Engineer: The target is a flavin-nucleotide-binding protein from Pseudonocardiaceae: MTPTIEIQNITEAECLGLMRSQPVGRLVFTENALPAIRPVNYLLDGRDIIVRASQETWISRLDGSVIAFEVDQIDPRSHTGWSVVVLGKAEFVTDIDQLVRLSDPNHRPWAPGRHDRCMRLRAAEITGRRLALAG

The starting binder is a nanobody: QVQLQESGGGLVQPGGSLRLSCTASESISSFEIVGWYRQISGKERELVARINTSDGSTDYSDSVKGRFTITRDNTKNTVYLQMNSLKRGDTAVYYCNAFRSYNGGYELIWGQGTQVTVSS

Folding the sequences together gives this model.
């Protein structure tokens, strides 16, 4: 433990801004009664997390579950940076209006064509921490 | 790969009319929804009009209702957007879009877009 590191809570608005700088985060969920953590490419849609549902069964089994998502950027030398956690309910996106918006060329890798379904983590709570050097 | 090709855009005065066409490289009846979206400069793409290919029902955004009409011609694999009483606020790039679902996923195709400019 380094007593010179100070942990500061940050606002939801700052959390959302920080998340846009990191294209990979981690889904945290329960699989076979055990904790599981898997890296995923994601998009941020408003305050919600969008992840492509692969044809792999683990993402499909998350539909309807309350899960977490975490993303961070921490400098291993200074031990400073930030971490954001999103808690919420995972749901498949079935609404055509949402699918059309997500297929807009500005939403890579969601380019037009054939897709697996995508999953929305509906954010219930967004919390963030900044790790800073204390005086 | 399925392709959509728009045509019919151009420069028109306020109060004028244009007819946009969207031709698909395969049968448009194979898609569940075909329609038109537009992108006004500085904004996200928004729905203009769409048609359900199974029952022919249509959906229009409030901003164009009563002025625009979407129709289709299955024999030509073409969907049309008749735009009447055009306003300066209708200036945008217009995109054709087609959607279909299948077991385990969906397919969603955009055209390249056609510019509509309403200016005196």
């Amino acid at each position: 433990m380094t007593p010179t590191i100070e942990i500061q809570n940050i606002t939801e608005a700052e959390c959302l801004g920080l998340m846009r700088s990191q294209p990979v985060g981690r889904l945290v969920f329960t699989e076979n009664a055990l904790p599981a953590i898997r890296p995923v490419n994601y998009l941020l849609d408003g305050r919600d997390i969008i992840v492509r549902a692969s044809q792999e069964t683990w993402i499909s089994r998350l539909d309807g579950s309350v899960i977490a998502f975490e993303v961070d950027q921490i400098d291993p030398r200074s031990h400073t940076g930030w971490s954001v956690v999103v808690l919420g309910k995972a749901e498949f996106v079935t609404d055509i209006d949402q699918l059309v918006r997500l297929s807009d060329p500005n939403h890579r890798p969601w380019a037009p064509g054939r897709h697996d379904r995508c999953m929305r983590l509906r954010a219930a709570e967004i919390t963030g921490r900044r790790l800073a050097l204390a005086g | 790969q399925v392709q959509l090709q728009e045509s019919g855009g151009g420069l028109v005065q306020p109060g004028g009319s244009l007819r946009l066409s969207c031709t698909a490289s395969e049968s448009i009846s194979s898609f569940e929804i075909v329609g038109w979206y537009r992108q006004i400069s500085g904004k996200e793409r928004e729905l203009v009009a769409r048609i359900n290919t199974s029952d022919g029902s249509t959906d229009y955004s409030d901003s164009v209702k009563g002025r625009f009409t979407i129709t289709r011609d299955n024999t030509k694999n073409t969907v049309y957007l008749q735009m009447n009483s055009l306003k300066r606020g209708d200036t945008a790039v217009y995109y054709c879009n087609a959607f279909r679902s299948y077991n385990g996923g969906y397919e969603l195709i955009w055209g390249q877009g056609t510019q509509v400019t309403v200016s005196s």

Analyst: All structures and binding effects here are predicted from computer models, not measured.

Engineer: The first step is S57G in CDR2, numbering sequentially along each chain. Does binding go down?

Analyst: No, it is predicted to stay level. Neither serine nor glycine makes lasting contact with the target here. Ser57 stays.

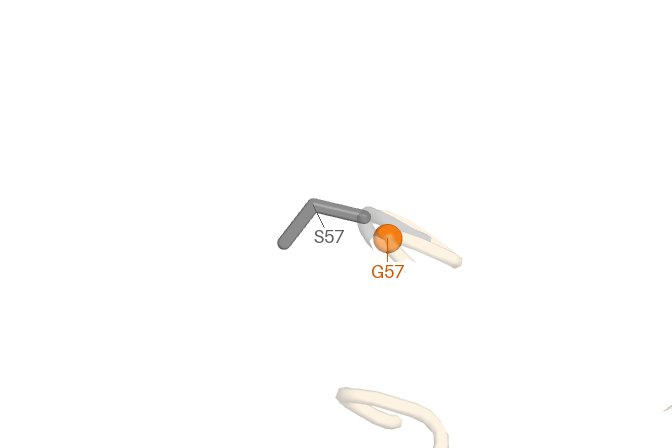
S57G, with the old side chain gray and the new orange; target residues, blue in close-ups, are too distant to appear. The close-ups each come from a single predicted structure, whose polar contacts are dashed; a bond that most other predictions lack is treated as absent in the text.

Engineer: Good or bad for binding: Y106R in CDR3?

Analyst: Bad, by prediction. Tyr106 rests against the target's Leu99, His115 and Asp116, with a backbone hydrogen bond to His115. The arginine variant cannot be placed reliably, so its contacts are unknown. Tyr106 stays.

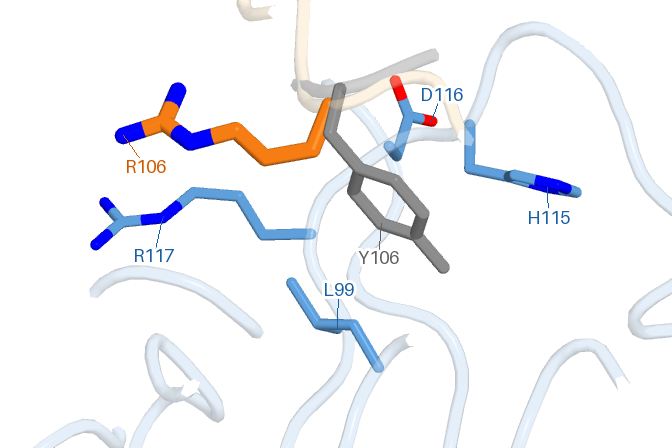
Y106R laid onto the earlier design's pose, with target Leu99, His115, Asp116 and Arg117.

Engineer: Would the nanobody bind better or worse after F99D in CDR3?

Analyst: Far worse, the prediction says. The binder's Phe99 lies against Ile96 and Leu99 on a target helix. The variant's pose is uncertain, but a charged aspartate probably suits that hydrophobic patch poorly. The edit is dropped.

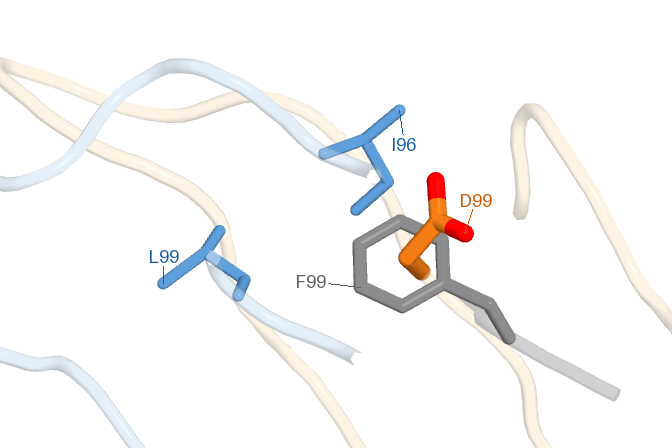
F99D, with target Ile96 and Leu99.

Engineer: Compare Y102V in CDR3 with the working design, our best so far. Which binds more tightly?

Analyst: Neither; they are predicted to be equivalent. Tyr102 leans on the target's Arg114, while valine only grazes it, suggesting that this contact contributes little. Tyr102 remains.

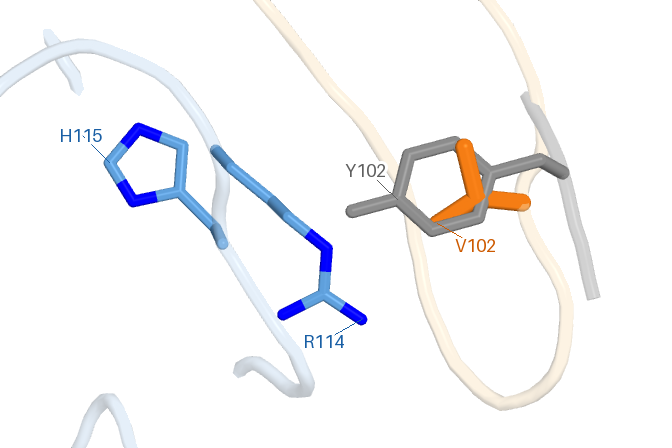
Y102V, with target Arg114 and His115.

Engineer: What's the binding verdict on F99W?

Analyst: Unfavorable: weaker predicted binding. Tryptophan keeps aromatic character, but its larger ring system may not fit where phenylalanine meets the target's Ile96 and Leu99. Without a dependable pose, that is only an inference. Phe99 stays.

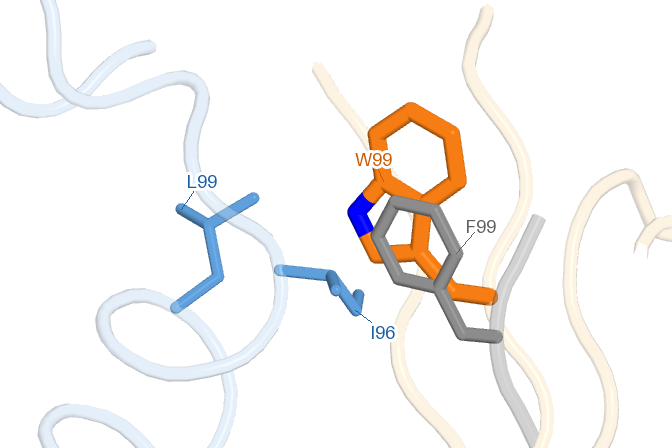
F99W, with target Ile96 and Leu99.

Engineer: Is G104S in CDR3 worth it?

Analyst: Not for binding; no real change is expected. Gly104 just brushes the target's Asp116 and Arg117. Serine contacts target Gln55 and hydrogen-bonds to it through the binder backbone, with no evident benefit. The edit is not kept.

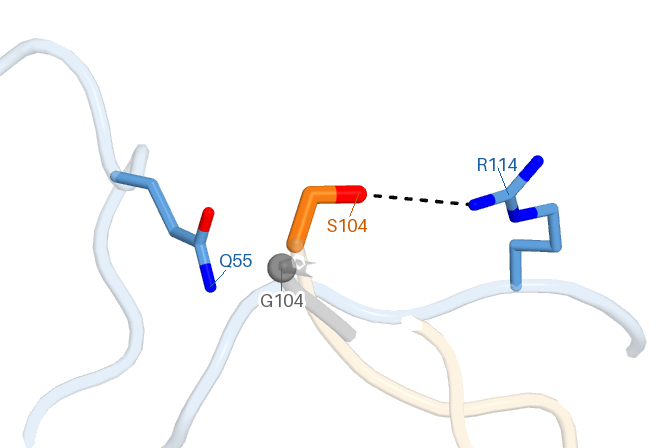
G104S, with target Gln55 and Arg114.

Engineer: After I109K in CDR3, does binding fall?

Analyst: No, it holds level in the prediction. Ile109 skims the target's Pro112 and Gly113, and lysine skims only Gly113. So marginal a position can probably tolerate a charge. Ile109 remains.

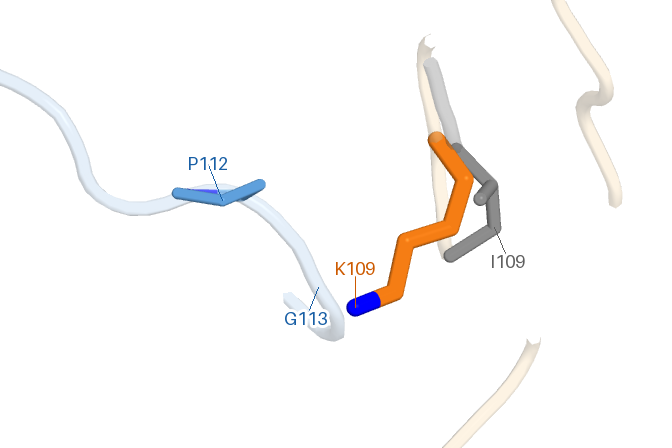
I109K, with target Pro112 and Gly113.

Engineer: Is Y102W good or bad for binding?

Analyst: Neither, as modelled. Tryptophan lies against the target's Arg114 as tyrosine does. With valine also tolerated, side-chain size seems to matter little here. The working design is unchanged.

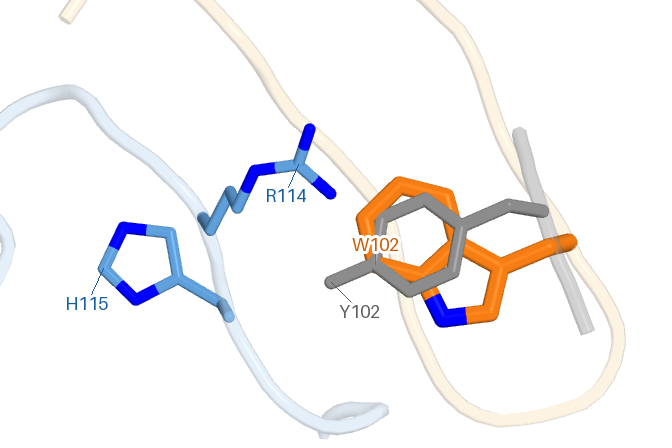
Y102W, with target Arg114 and His115.

Engineer: Would binding be better or worse after R50S in CDR2?

Analyst: Worse, according to the prediction. Arg50 forms a salt bridge with Asp97 on the target helix. The variant has no trustworthy pose, but a short, neutral serine cannot supply that charge pair. Arg50 stays.

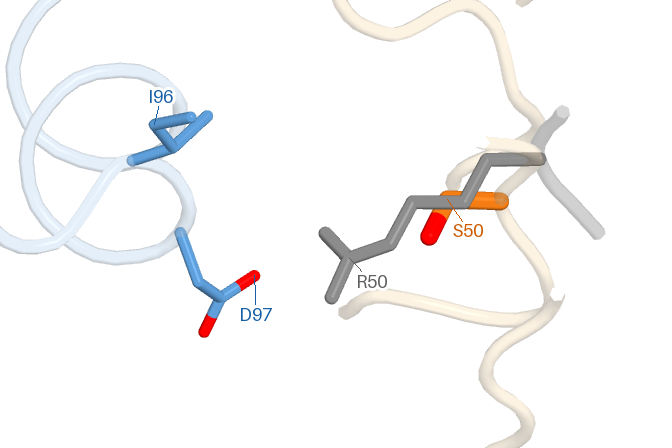
R50S, with target Ile96 and Asp97.

Engineer: Which binds more tightly, the working design or the variant with L108V in CDR3?

Analyst: The L108V variant is predicted to. Leu108 touches the target's Leu99, Val100 and Ser103 and shares a backbone hydrogen bond with Gly113. Valine keeps only the Val100 and Ser103 contacts. Its compact, branched shape might suit the loop, but the contacts do not explain the gain. The working design now carries Val108.

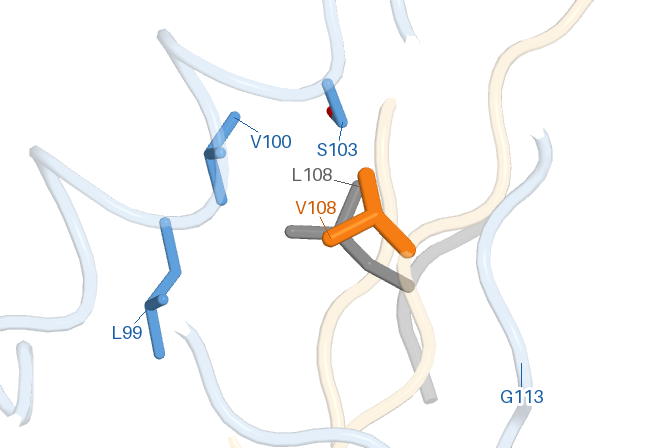
L108V, with target Leu99, Val100, Ser103 and Gly113.

Engineer: What's the verdict on the next step, F99L?

Analyst: Unfavorable: binding is computed to weaken. Phe99 now covers the target's Ile96, Leu99 and Val100. Leucine reaches only Leu99, and the binder's Val108 also loses contact with target Val100. Hydrophobicity alone seems insufficient: phenylalanine probably fits this patch in both size and shape, and it stays.

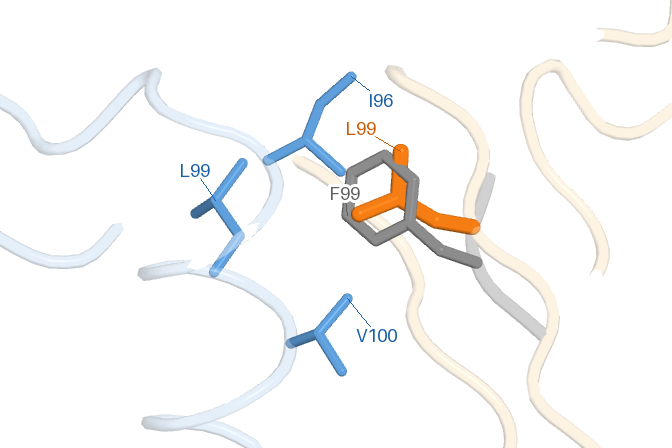
F99L, with target Ile96, Leu99 and Val100.

Engineer: What about G104L? Worth it?

Analyst: Not for binding, which is expected to stay similar. In the working design, Gly104 lightly touches the target's Gln55, His115, Asp116 and Arg117. Leucine settles against Gln55 alone, which, as with serine, appears not to be enough. The edit is set aside.

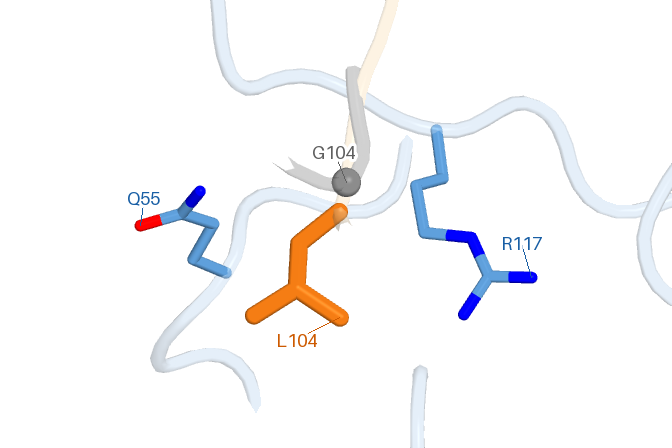
G104L, with target Gln55 and Arg117.

Engineer: Does binding go down after G104Y?

Analyst: No, it is predicted to go up instead. Where glycine made only glancing contact, Tyr104 nestles against the target's Ser54, Gln55, Phe92, His115, Asp116 and Arg117. Its hydroxyl hydrogen-bonds to the backbone of target Ala53, and its own backbone bonds to Arg117. A long ring with a polar tip plausibly fills a site that serine and leucine cannot span.

Neighboring contacts shift too. The binder's Gly105 and Tyr106 gain backbone hydrogen bonds with target Arg114 and Gly113, respectively. Tyr106 trades contact with target Asp116 for Pro112, and binder Glu107 loses contact with Arg114. Tyr104 joins the working design.

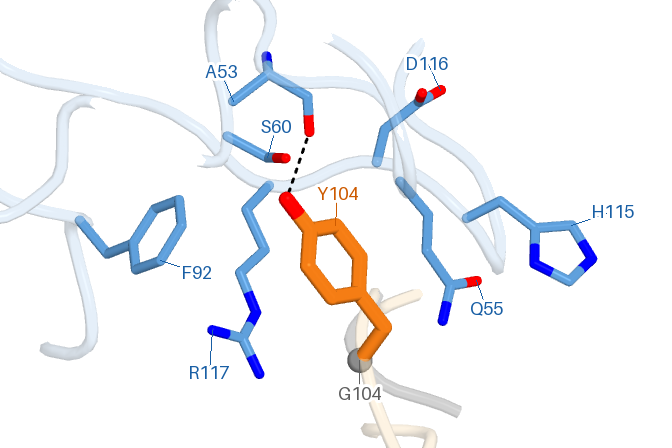
G104Y, with target residues including Ala53, Gln55, Phe92, His115, Asp116 and Arg117.

Engineer: Good or bad for binding: R50M?

Analyst: Bad, with a large predicted loss. The salt bridge to target Asp97 disappears, methionine finds no stable contact, and binder Tyr106 loses its backbone bond with target Gly113. Since short and long neutral replacements both fall behind, the positive charge is probably what matters. Arg50 stays.

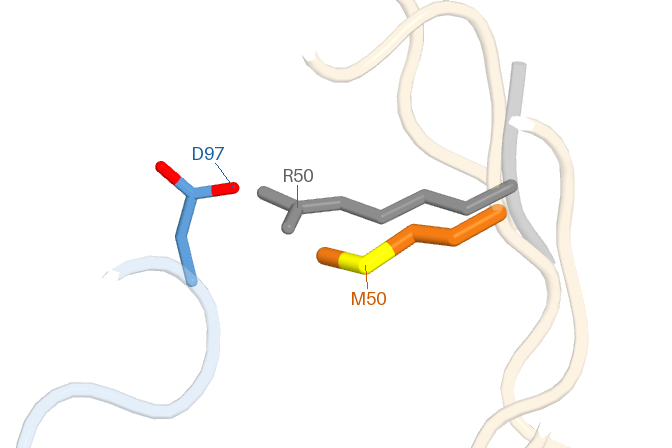
R50M, with target Asp97.

Engineer: Would this updated working design bind better or worse after Y106R?

Analyst: Worse again, as predicted. Tyr106 now lies against the target's Leu99, Pro112 and Arg117. Arginine keeps the Leu99 contact and the backbone bond to target Gly113, and adds another to Asp116, while binder Val108 gains contact with target Leu99. However, the packing against Pro112 and Arg117 is lost, and a positive charge sits near Arg117. Lost packing and repulsion likely outweigh the additions, so Tyr106 stays.

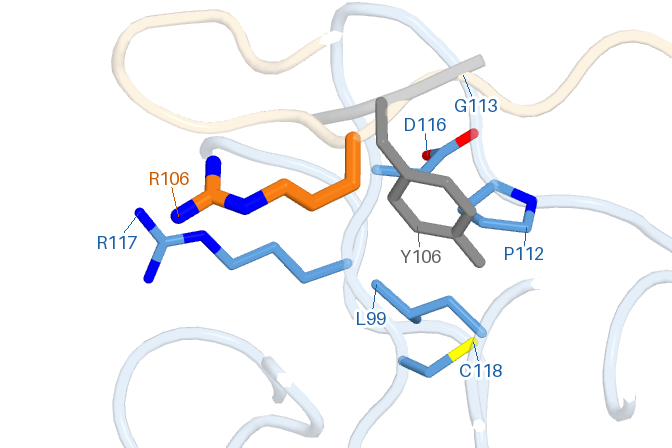
Y106R, with target Leu99, Pro112, Gly113, Asp116, Arg117 and Cys118.

Engineer: Which design comes out best overall?

Analyst: L108V/G104Y. It is predicted to bind far better than the starting nanobody, with moderate confidence in the modelled interface. Its sequence is: QVQLQESGGGLVQPGGSLRLSCTASESISSFEIVGWYRQISGKERELVARINTSDGSTDYSDSVKGRFTITRDNTKNTVYLQMNSLKRGDTAVYYCNAFRSYNYGYEVIWGQGTQVTVSS

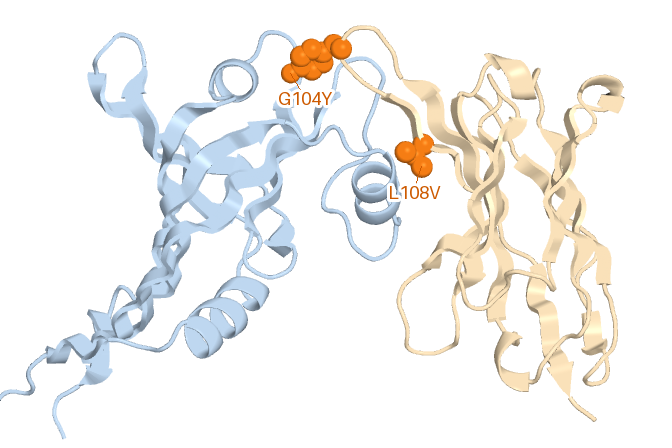
The final complex, with the target pale blue, the binder pale orange and the L108V/G104Y side chains as orange spheres.

Engineer: So what does this target want from a binder?

Analyst: Along the target helix, the predictions favor closely fitted hydrophobic side chains: binder Phe99 against Ile96, Leu99 and Val100, and a compact Val108 against Val100 and Ser103. They also favor a positive charge, Arg50, opposite target Asp97. In the binder framework, Tyr37 and Trp110 contact target Val100, and Arg45 pairs with target Asp104, though no step tests these three.

Along the target's Pro112 to Arg117 stretch, the predictions favor CDR3 backbone hydrogen bonds and two tyrosines: Tyr106, and Tyr104 reaching across to target Ala53 and Phe92. Binder positions 57, 102 and 109 look indifferent to the edits tried. The changes to avoid, by these predictions, are neutralizing Arg50, replacing Phe99 with something smaller, larger or charged, and putting arginine at binder position 106 beside the target's Arg117.